# Fitting a minibinder to an arginine-rich surface

Arginine poses two chemical problems at once: its tip carries a positive charge, while its long stem is largely nonpolar. Our target, a DUF3263 domain-containing protein, presents a helix crowded with arginines beside a patch of mixed hydrophobic and polar side chains. An 88-residue minibinder has to accommodate both.

Target sequence: MTASDHDPADRAGDPSDRADDPAPGADPGSEVRALSARELAMLALERRSWAGPGAKERAIREELGLSPVRYYQLLNALIEDERALREDPVTVNRLRRVRAARRGRR

Starting binder: MINFFDDDDEIFDEMYEIVEEAIKLLKKTKKSEETIEALEFLEEIKTDGSVIESPGFHAYLLKSIVKLLPEKEKKRLSKKLKKIVKKQ

The two are predicted to dock like this:
């Protein structure tokens, strides 16, 4: 019958092919650190719509354990962080524009 | 025809006046962790503008900060905030 067989001589290249598309947030490519879970949750909160101010305050307190004042202090710093810009450029650029427009009115 | 952003801008302008007044009053108020935090935040709004998108939430947050002031100023500024938000 057929006696030919292939040489599966190598398993080369399997995993190494994907090495350049590593799990992102990976250590080596990051500057100091990836955003913390809280920082990611803050950006997610800014993407949500709210029925009213009480709902947002409750979400801030219950989901993040922060007072609203503290939340916005941290958010002010976060939107100037280049890691946040890389993570969620749409949200960060939107908030930067909102803030700049209000500063310009002064 | 209704320009939602123009209405928001007017409300934020009026709230900015309250921000400036609250800064002055907080500087004269007994220091606590809360008043120091509030003052730093308001100074950032004054310098860099407010990052708070919703005018209703902005006023809501300012109301919580104004509660740190002595009773007379707290009542006066809370009343101003109430009028501003009433305009929408």
């Amino acid at each position: 019958m057929t006696a030919s067989d292939h040489d599966p001589a190598d398993r080369a290249g399997d995993p190494s092919d994907r090495a350049d598309d590593p799990a992102p947030g990976a250590d080596p490519g990051s500057e100091v650190r990836a955003l913390s879970a809280r920082e990611l949750a803050m950006l997610a909160l800014e993407r949500r719509s709210w029925a009213g101010p009480g709902a947002k305050e409750r979400a801030i307190r219950e989901e993040l354990g922060l007072s609203p004042v503290r939340y916005y202090q941290l958010l002010n710093a976060l939107i100037e962080d280049e890691r946040a810009l890389r993570e969620d450029p749409v949200t960060v650029n939107r908030l930067r524009r909102v803030r700049a427009a209000r500063r310009g009115r002064r | 025809m209704i320009n939602f952003f123009d209405d928001d801008d007017e409300i934020f302008d009026e709230m900015y006046e309250i921000v400036e007044e609250a800064i002055k009053l907080l500087k004269k108020t007994k220091k606590s962790e809360e008043t120091i935090e509030a003052l730093e935040f308001l100074e950032e709004i004054k310098t860099d503008g407010s990052v708070i998108e919703s005018p209703g939430f902005h006023a809501y947050l300012l109301k919580s900060i104004v509660k740190l002031l002595p009773e007379k100023e707290k009542k006066r500024l809370s009343k101003k905030l109430k009028k501003i938000v009433k305009k929408q």

Every structure and outcome here is a computed prediction, not a laboratory measurement. Each trial makes substitutions in the working design, the best binder so far. The target never changes.

## The arginine helix and the binder's central loop

Problem: Would Asp9→Asn, Phe12→Trp and Ile65→Val hurt the binder's predicted grip? Asp9 forms a salt bridge with target Arg105, Phe12 rests on target Arg102, and Ile65 meets target Val69.

Solution: Yes, they are predicted to weaken binding. Trp12 still reaches Arg102, but neutral Asn9 loses the bridge and the shorter Val65 loses steady contact. Either loss could contribute.

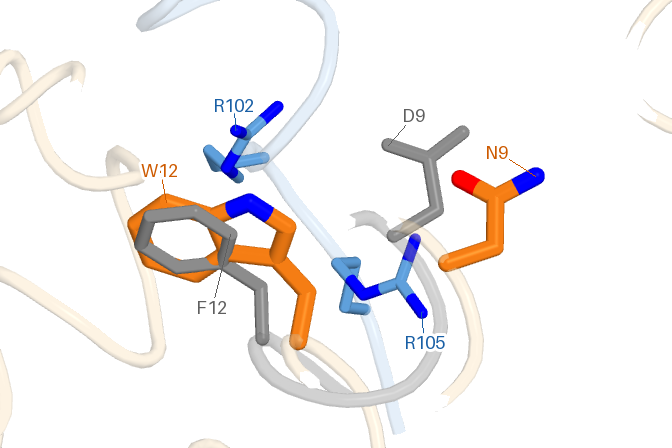
Phe12→Trp and Asp9→Asn beside target Arg102 and Arg105, with old side chains gray, new ones orange and target residues blue. The close-ups each come from a single predicted structure, whose polar contacts are dashed; some don't hold up in repeat predictions, and the text doesn't count them.

Problem: If the binder carried Asp9→Trp, Asp13→Ser and Glu44→Gln, would predicted binding strengthen? Both aspartates pair with target Arg105, Asp13 also with target Arg106, and Glu44 hydrogen-bonds to target Asn76.

Solution: No, it is expected to weaken greatly, and no reliable pose emerges. Removing three negative charges probably costs attraction to this positive surface.

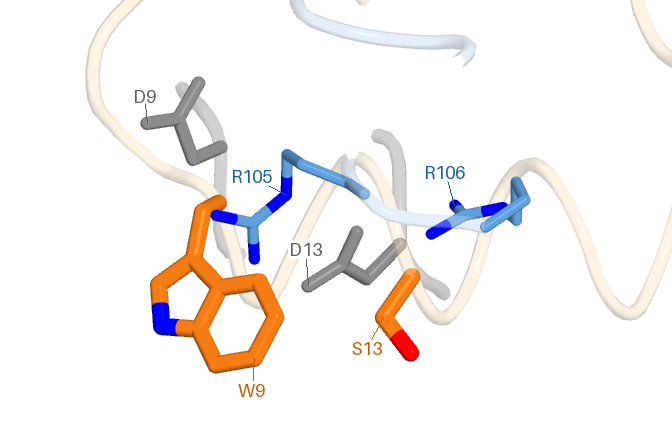
Asp9→Trp and Asp13→Ser overlaid on the earlier pose, near target Arg105 and Arg106.

Problem: Sort Gly49→Lys, Ser50→Met and Leu61→Ile by predicted effect: stronger, weaker or unchanged. Gly49 grazes target Arg99, Arg102 and Arg103, Ser50 shares a backbone hydrogen bond with that Arg102, and Leu61 covers target Pro68, Val69 and Tyr72.

Solution: Much weaker, by prediction, with the binder's placement uncertain. A lysine so near the arginines may be repelled, though the other substitutions could also matter.

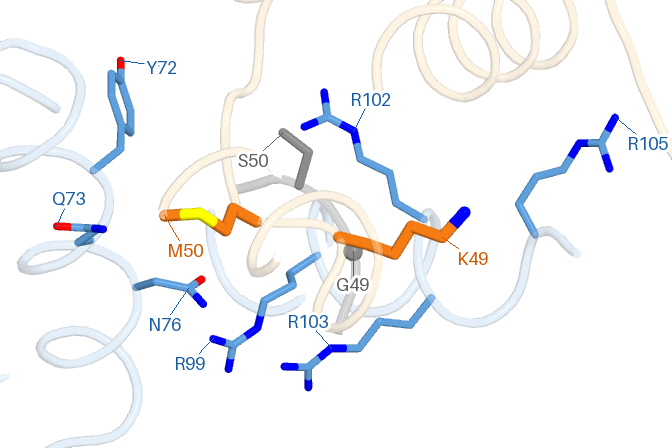
Ser50→Met and Gly49→Lys, with target residues including Arg99, Arg102 and Arg103.

## Around target Tyr72 and Arg94

Problem: Would Phe41→Leu, Phe57→Gln and Ser64→Val hurt the modelled grip? Phe41 lies against target Tyr72 and Gln73, while Phe57 spans target Pro53, Lys56, Glu57 and Tyr72. Ser64 just brushes target Val69.

Solution: No, predicted binding improves greatly, and this becomes the working design. Leu41 keeps the old partners and adds target Val69. Gln57 retains target Pro53 and Lys56, and Val64 skims target Pro68. Replacing two bulky rings may ease the fit around target Tyr72, but no single substitution can take the credit.

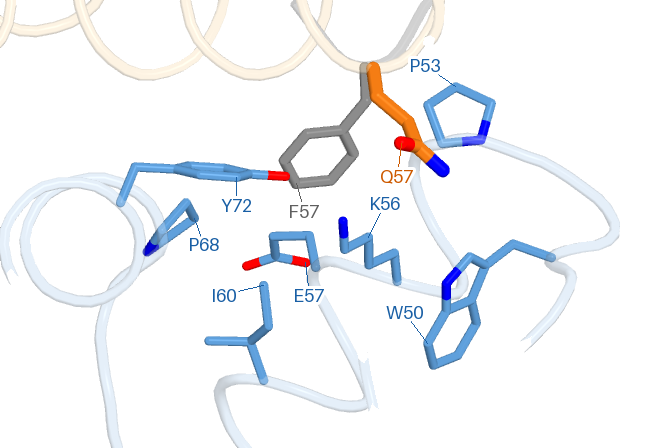
Phe57→Gln among target residues including Pro53, Lys56, Glu57 and Tyr72.

Problem: With Glu37→Arg, Leu41→Phe and Glu53→Asp, would computed binding get stronger? Glu37 has a backbone hydrogen bond with target Gln73, which Leu41 also contacts. Glu53 bridges to target Arg94, lies along target Leu95 and Val98, and shares a backbone hydrogen bond with target Arg102.

Solution: No, computed binding falls sharply, leaving no trustworthy pose. The charge reversal may be unfavorable, aspartate may fall short of Arg94, and Phe41 undoes part of the previous change.

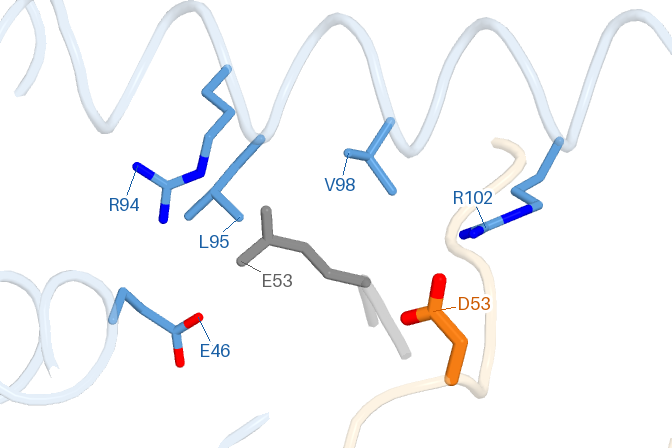
Glu53→Asp overlaid on the earlier pose, with target Glu46, Arg94, Leu95, Val98 and Arg102.

## From target Arg99 to Arg106

Problem: Is Phe12→Glu, Tyr16→Met and Leu81→Ile predicted to give a stronger binder, a weaker one or no change? Phe12 leans on target Arg102 and Tyr16 on target Arg106. Leu81 has no lasting target contact.

Solution: A weaker binder is predicted. Glu12 touches Arg102 without forming a salt bridge, while Met16 and Ile81 have no steady partner. An aromatic face may suit Arg102 better than an extra charge.

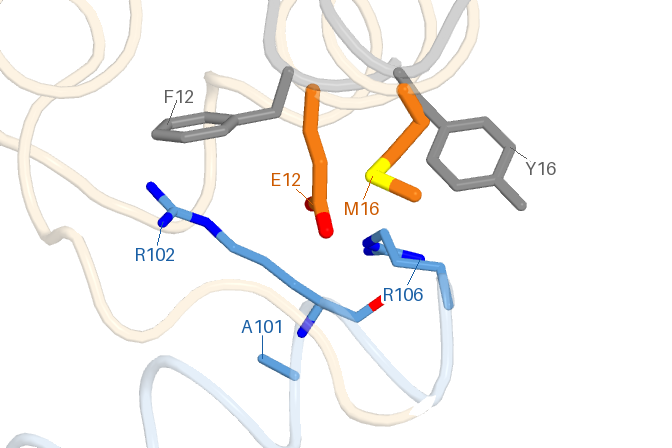
Phe12→Glu and Tyr16→Met near target Ala101, Arg102 and Arg106.

Problem: Would Tyr16→Glu, Glu44→Phe and Asp48→Glu loosen the predicted hold? Tyr16 contacts target Arg106, Glu44 hydrogen-bonds to target Asn76, and Asp48 now only grazes target Arg99 and Arg103.

Solution: No, the predicted hold improves, and all three join the working design. Phe44 settles against Asn76 and Arg99, and Glu48 forms a salt bridge with Arg103. The ring's broad surface and glutamate's extra reach plausibly outweigh the losses: Glu16 has no steady contact, and binder Ile52 and Glu53 give up backbone hydrogen bonds with target Arg102.

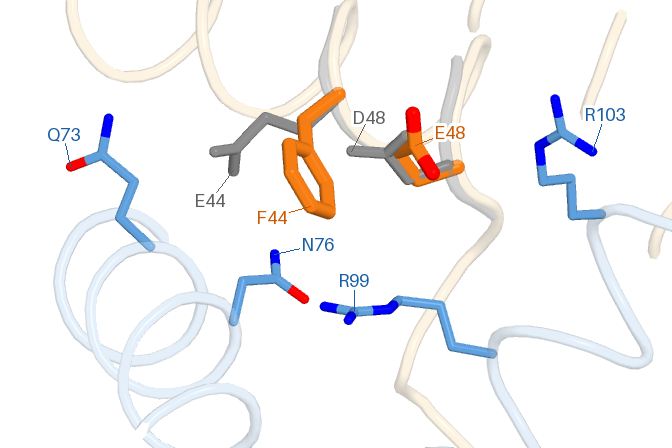
Glu44→Phe and Asp48→Glu with target Gln73, Asn76, Arg99 and Arg103.

## Target Pro53 and the Val69 to Asn76 stretch

Problem: If the binder carried Phe12→Ala, Gly49→Glu and Tyr60→Lys, would modelled binding strengthen? Phe12 covers target Arg102, Gly49 skirts the target's arginines, and Tyr60 lies across target Pro53, Gly54 and Glu57.

Solution: No, it is predicted to weaken drastically, without a dependable pose. Both new charges look complementary, but losing two aromatic surfaces and a flexible glycine probably costs more.

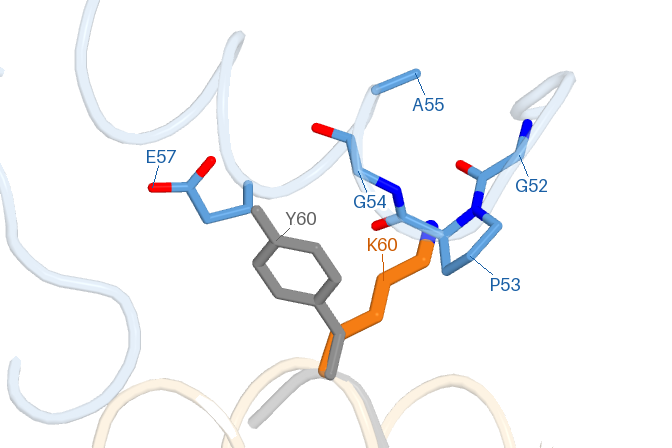
Tyr60→Lys overlaid on the earlier pose, near target Pro53, Gly54 and Glu57.

Problem: Which prediction fits Glu37→Leu, Phe44→Tyr and Tyr60→Arg: stronger, weaker or unchanged? Glu37 meets target Gln73, Phe44 target Asn76 and Arg99, and Tyr60 the target's Pro53 patch.

Solution: Far weaker in the model, which cannot place the binder with confidence. Tyr60's ring may be missed, and the more positive charge may also hurt.

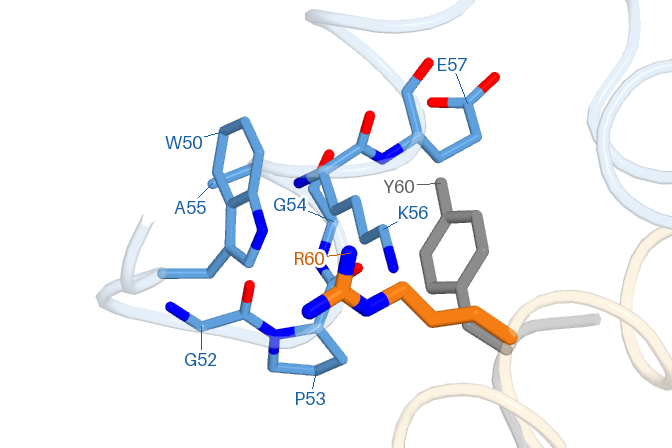
Tyr60→Arg overlaid on the earlier pose, near target Pro53, Lys56 and Glu57.

Problem: Would Asp9→Asn, Phe12→Met and Leu61→Ile hurt the computed grip? Asp9 now bridges target Arg102 and Arg105, Phe12 rests on the former, and Leu61 spans target Pro68, Val69 and Tyr72.

Solution: Yes, computed binding suffers badly. Asn9 and Met12 still touch arginines, but Asp9's salt bridges vanish, and Ile61 keeps only Tyr72. Lost charge and altered branching likely outweigh the loop's regained backbone hydrogen bonds with Arg102.

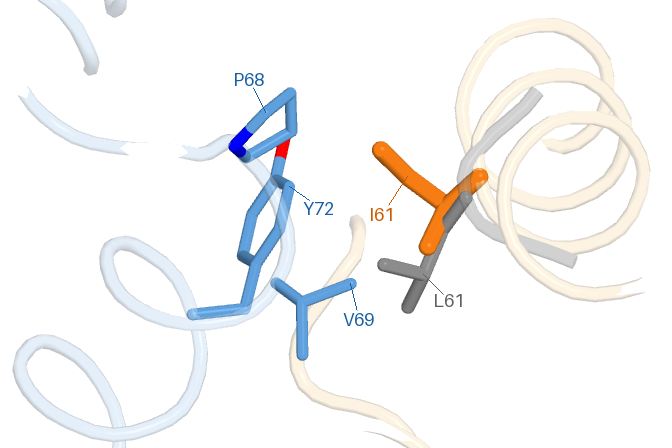
Leu61→Ile beside target Pro68, Val69 and Tyr72.

Problem: Would a binder with Glu37→Lys, Ala38→Gly and Phe44→Met be expected to bind more strongly? Glu37 engages target Gln73, Ala38 brushes target Val69, and Phe44 covers target Asn76 and Arg99.

Solution: No, much weaker binding is expected, and the pose is unresolved. Glycine may destabilize the binder's second helix, while lysine adds positive charge and methionine removes a ring.

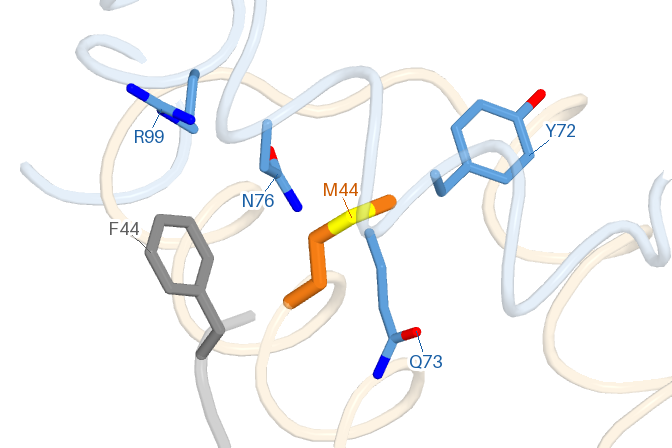
Phe44→Met overlaid on the earlier pose, with target Tyr72, Gln73, Asn76 and Arg99.

## The central loop and neighboring helices

Problem: Sort Lys46→Tyr, Thr47→Ser and Ser50→Ile into a predicted bin: stronger, weaker or no change. Lys46 has no steady target partner, Thr47 grazes target Arg103, and Ser50 lightly touches target Val98, Arg99 and Arg102.

Solution: Weaker, by prediction. Ile50 presses on Arg102, Tyr46 reaches target Arg106, and binder Glu16 gains a salt bridge there, while binder Val51 loses target Leu95. These contacts do not readily explain the decline.

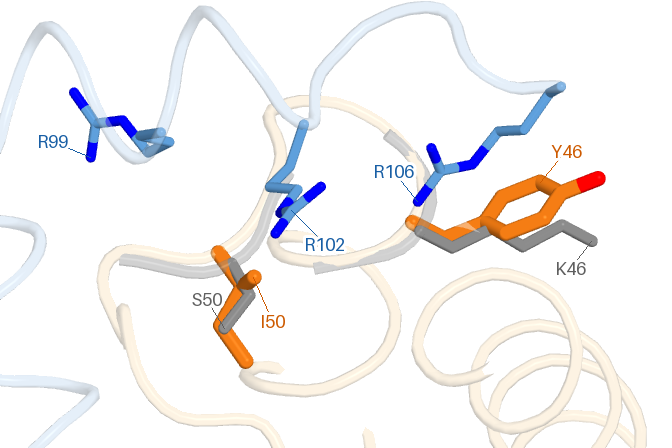
Ser50→Ile and Lys46→Tyr with target Arg99, Arg102 and Arg106.

Problem: Would Asp9→His, Glu48→Ser and Ile52→Leu harm predicted binding? Asp9 pairs with target Arg102 and Arg105, and Glu48 with target Arg103. Ile52 sits against target Tyr72.

Solution: Yes, the predicted loss is large, and no convincing complex forms. Removing acids that pair with arginines is a likely cause, although Leu52's effect cannot be separated out.

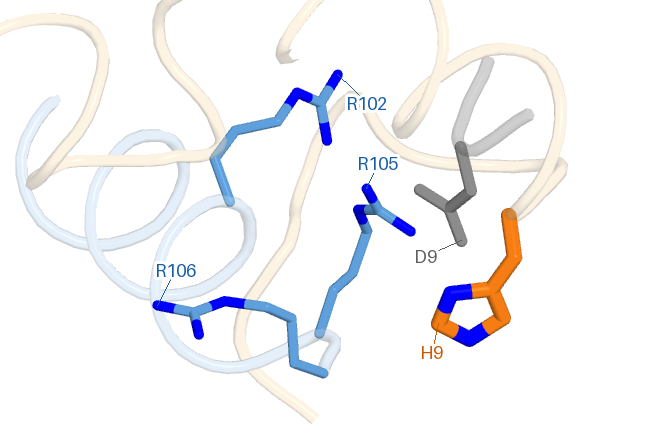
Asp9→His overlaid on the earlier pose, near target Arg102, Arg105 and Arg106.

Problem: If the binder carried Glu48→Ala, Gly49→Ala and Glu53→Met, would modelled binding improve? Glu48 bridges to target Arg103, with Gly49 close by. Glu53 bridges to target Arg94 and touches target Val98, but sits near the like-charged target Glu46.

Solution: No, modelled binding drops steeply and the pose shifts. Met53 moves to target Tyr72, and the alanines make only glancing contact. Any relief from repulsion seems too small to repay the lost salt bridges.

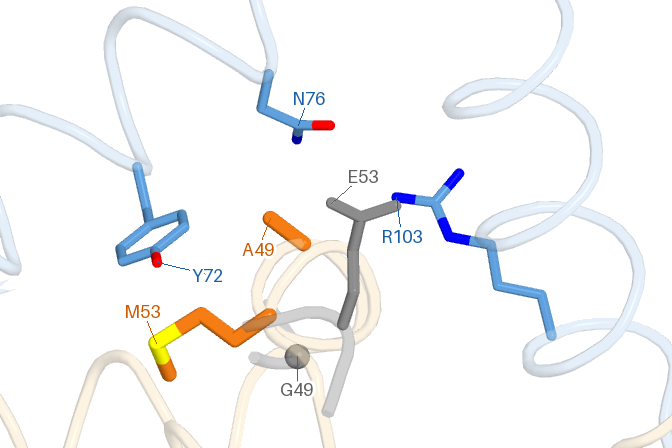
Glu53→Met and Gly49→Ala near target Tyr72, Asn76 and Arg103, with the old binder overlaid on the new pose.

Problem: Stronger, weaker or unchanged: what is predicted for Phe12→Lys, Glu40→Arg and Leu41→Ala? Phe12 meets target Arg102, Glu40 skims target Gln73, and Leu41 nestles against target Val69, Tyr72 and Gln73.

Solution: Far weaker binding is predicted, in a different pose. Arg40 pairs with target Glu57 but approaches target Arg61, Ala41 meets target Pro53, and Lys12 grazes target Arg106. Less hydrophobic bulk and more positive charge probably undermine the original arrangement.

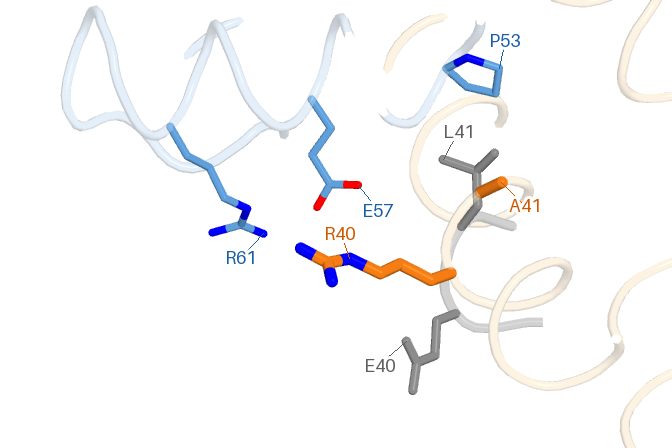
Leu41→Ala and Glu40→Arg near target Pro53, Glu57 and Arg61, with the old binder overlaid on the new pose.

Problem: Would Asp9→Met, Phe44→Met and Ser50→Phe hurt the expected grip? Asp9 bridges target Arg102 and Arg105, Phe44 covers target Asn76 and Arg99, and Ser50 brushes the target's arginine helix.

Solution: Yes, it is expected to loosen greatly. Phe50 finds target Tyr72, but Met44 loses Arg99, Met9 cannot form salt bridges, and binder Asp13 loses its bridge to Arg105. The new aromatic contact apparently cannot compensate.

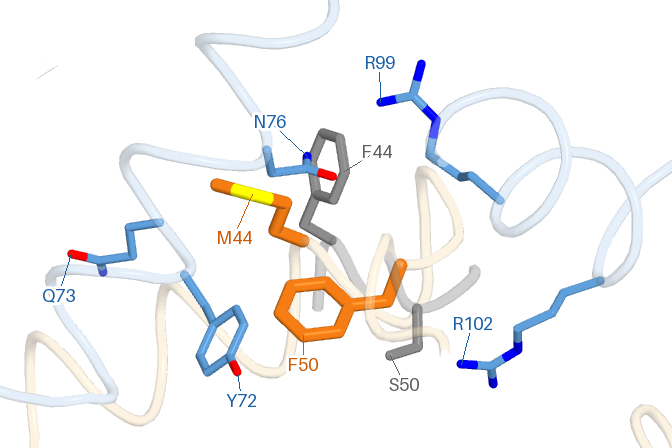
Ser50→Phe and Phe44→Met with target Tyr72, Gln73, Asn76, Arg99 and Arg102.

Problem: With Glu37→Asp, Ile52→Val and Glu53→Gln, would predicted binding get stronger? Glu37 contacts target Gln73, Ile52 target Tyr72, and Glu53 target Arg94 and Val98.

Solution: No, predicted binding is far weaker, with no reliable placement. Each change looks conservative, but together they shorten two contacting side chains and neutralize Arg94's partner, which may be too much.

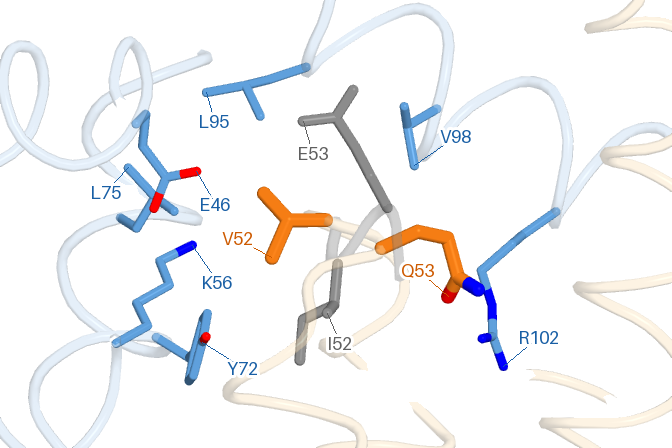
Glu53→Gln and Ile52→Val among target residues including Glu46, Tyr72, Leu95 and Val98.

## What the interface asks of a binder

The best design carries Tyr16→Glu, Phe41→Leu, Glu44→Phe, Asp48→Glu, Phe57→Gln and Ser64→Val. It is predicted to bind far better than the starting binder, with a confidently modelled interface.

Final sequence: MINFFDDDDEIFDEMEEIVEEAIKLLKKTKKSEETIEALELLEFIKTEGSVIESPGQHAYLLKVIVKLLPEKEKKRLSKKLKKIVKKQ

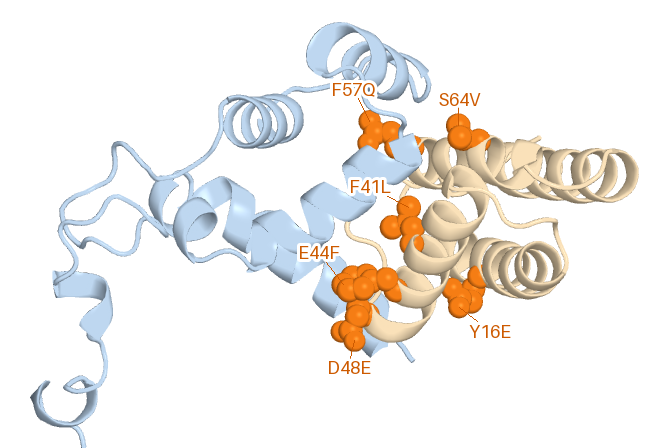
The whole final complex, with the target pale blue, the binder pale orange and side chains that differ from the start as orange spheres.

Because substitutions come in groups, preferences at individual positions remain inferences. The predictions favor acids that reach the target's arginines: binder Asp9 and Asp13 at target Arg105, Glu48 at target Arg103, and Glu53 at target Arg94. They also favor aromatic rings against arginine, with binder Phe12 on target Arg102 and Phe44 on target Arg99.

Around target Val69 and Tyr72, the favored side chains are aliphatic: binder Leu41, Val51, Ile52, Leu61 and Ile65. Binder Glu37 holds target Gln73, while polar Gln57 and aromatic Tyr60 cover target Pro53.

The predictions disfavor variants that neutralize the paired acids, add positive charge at the interface, enlarge binder Gly49 or Ser50, or trim the aliphatic contacts around target Val69 and Tyr72.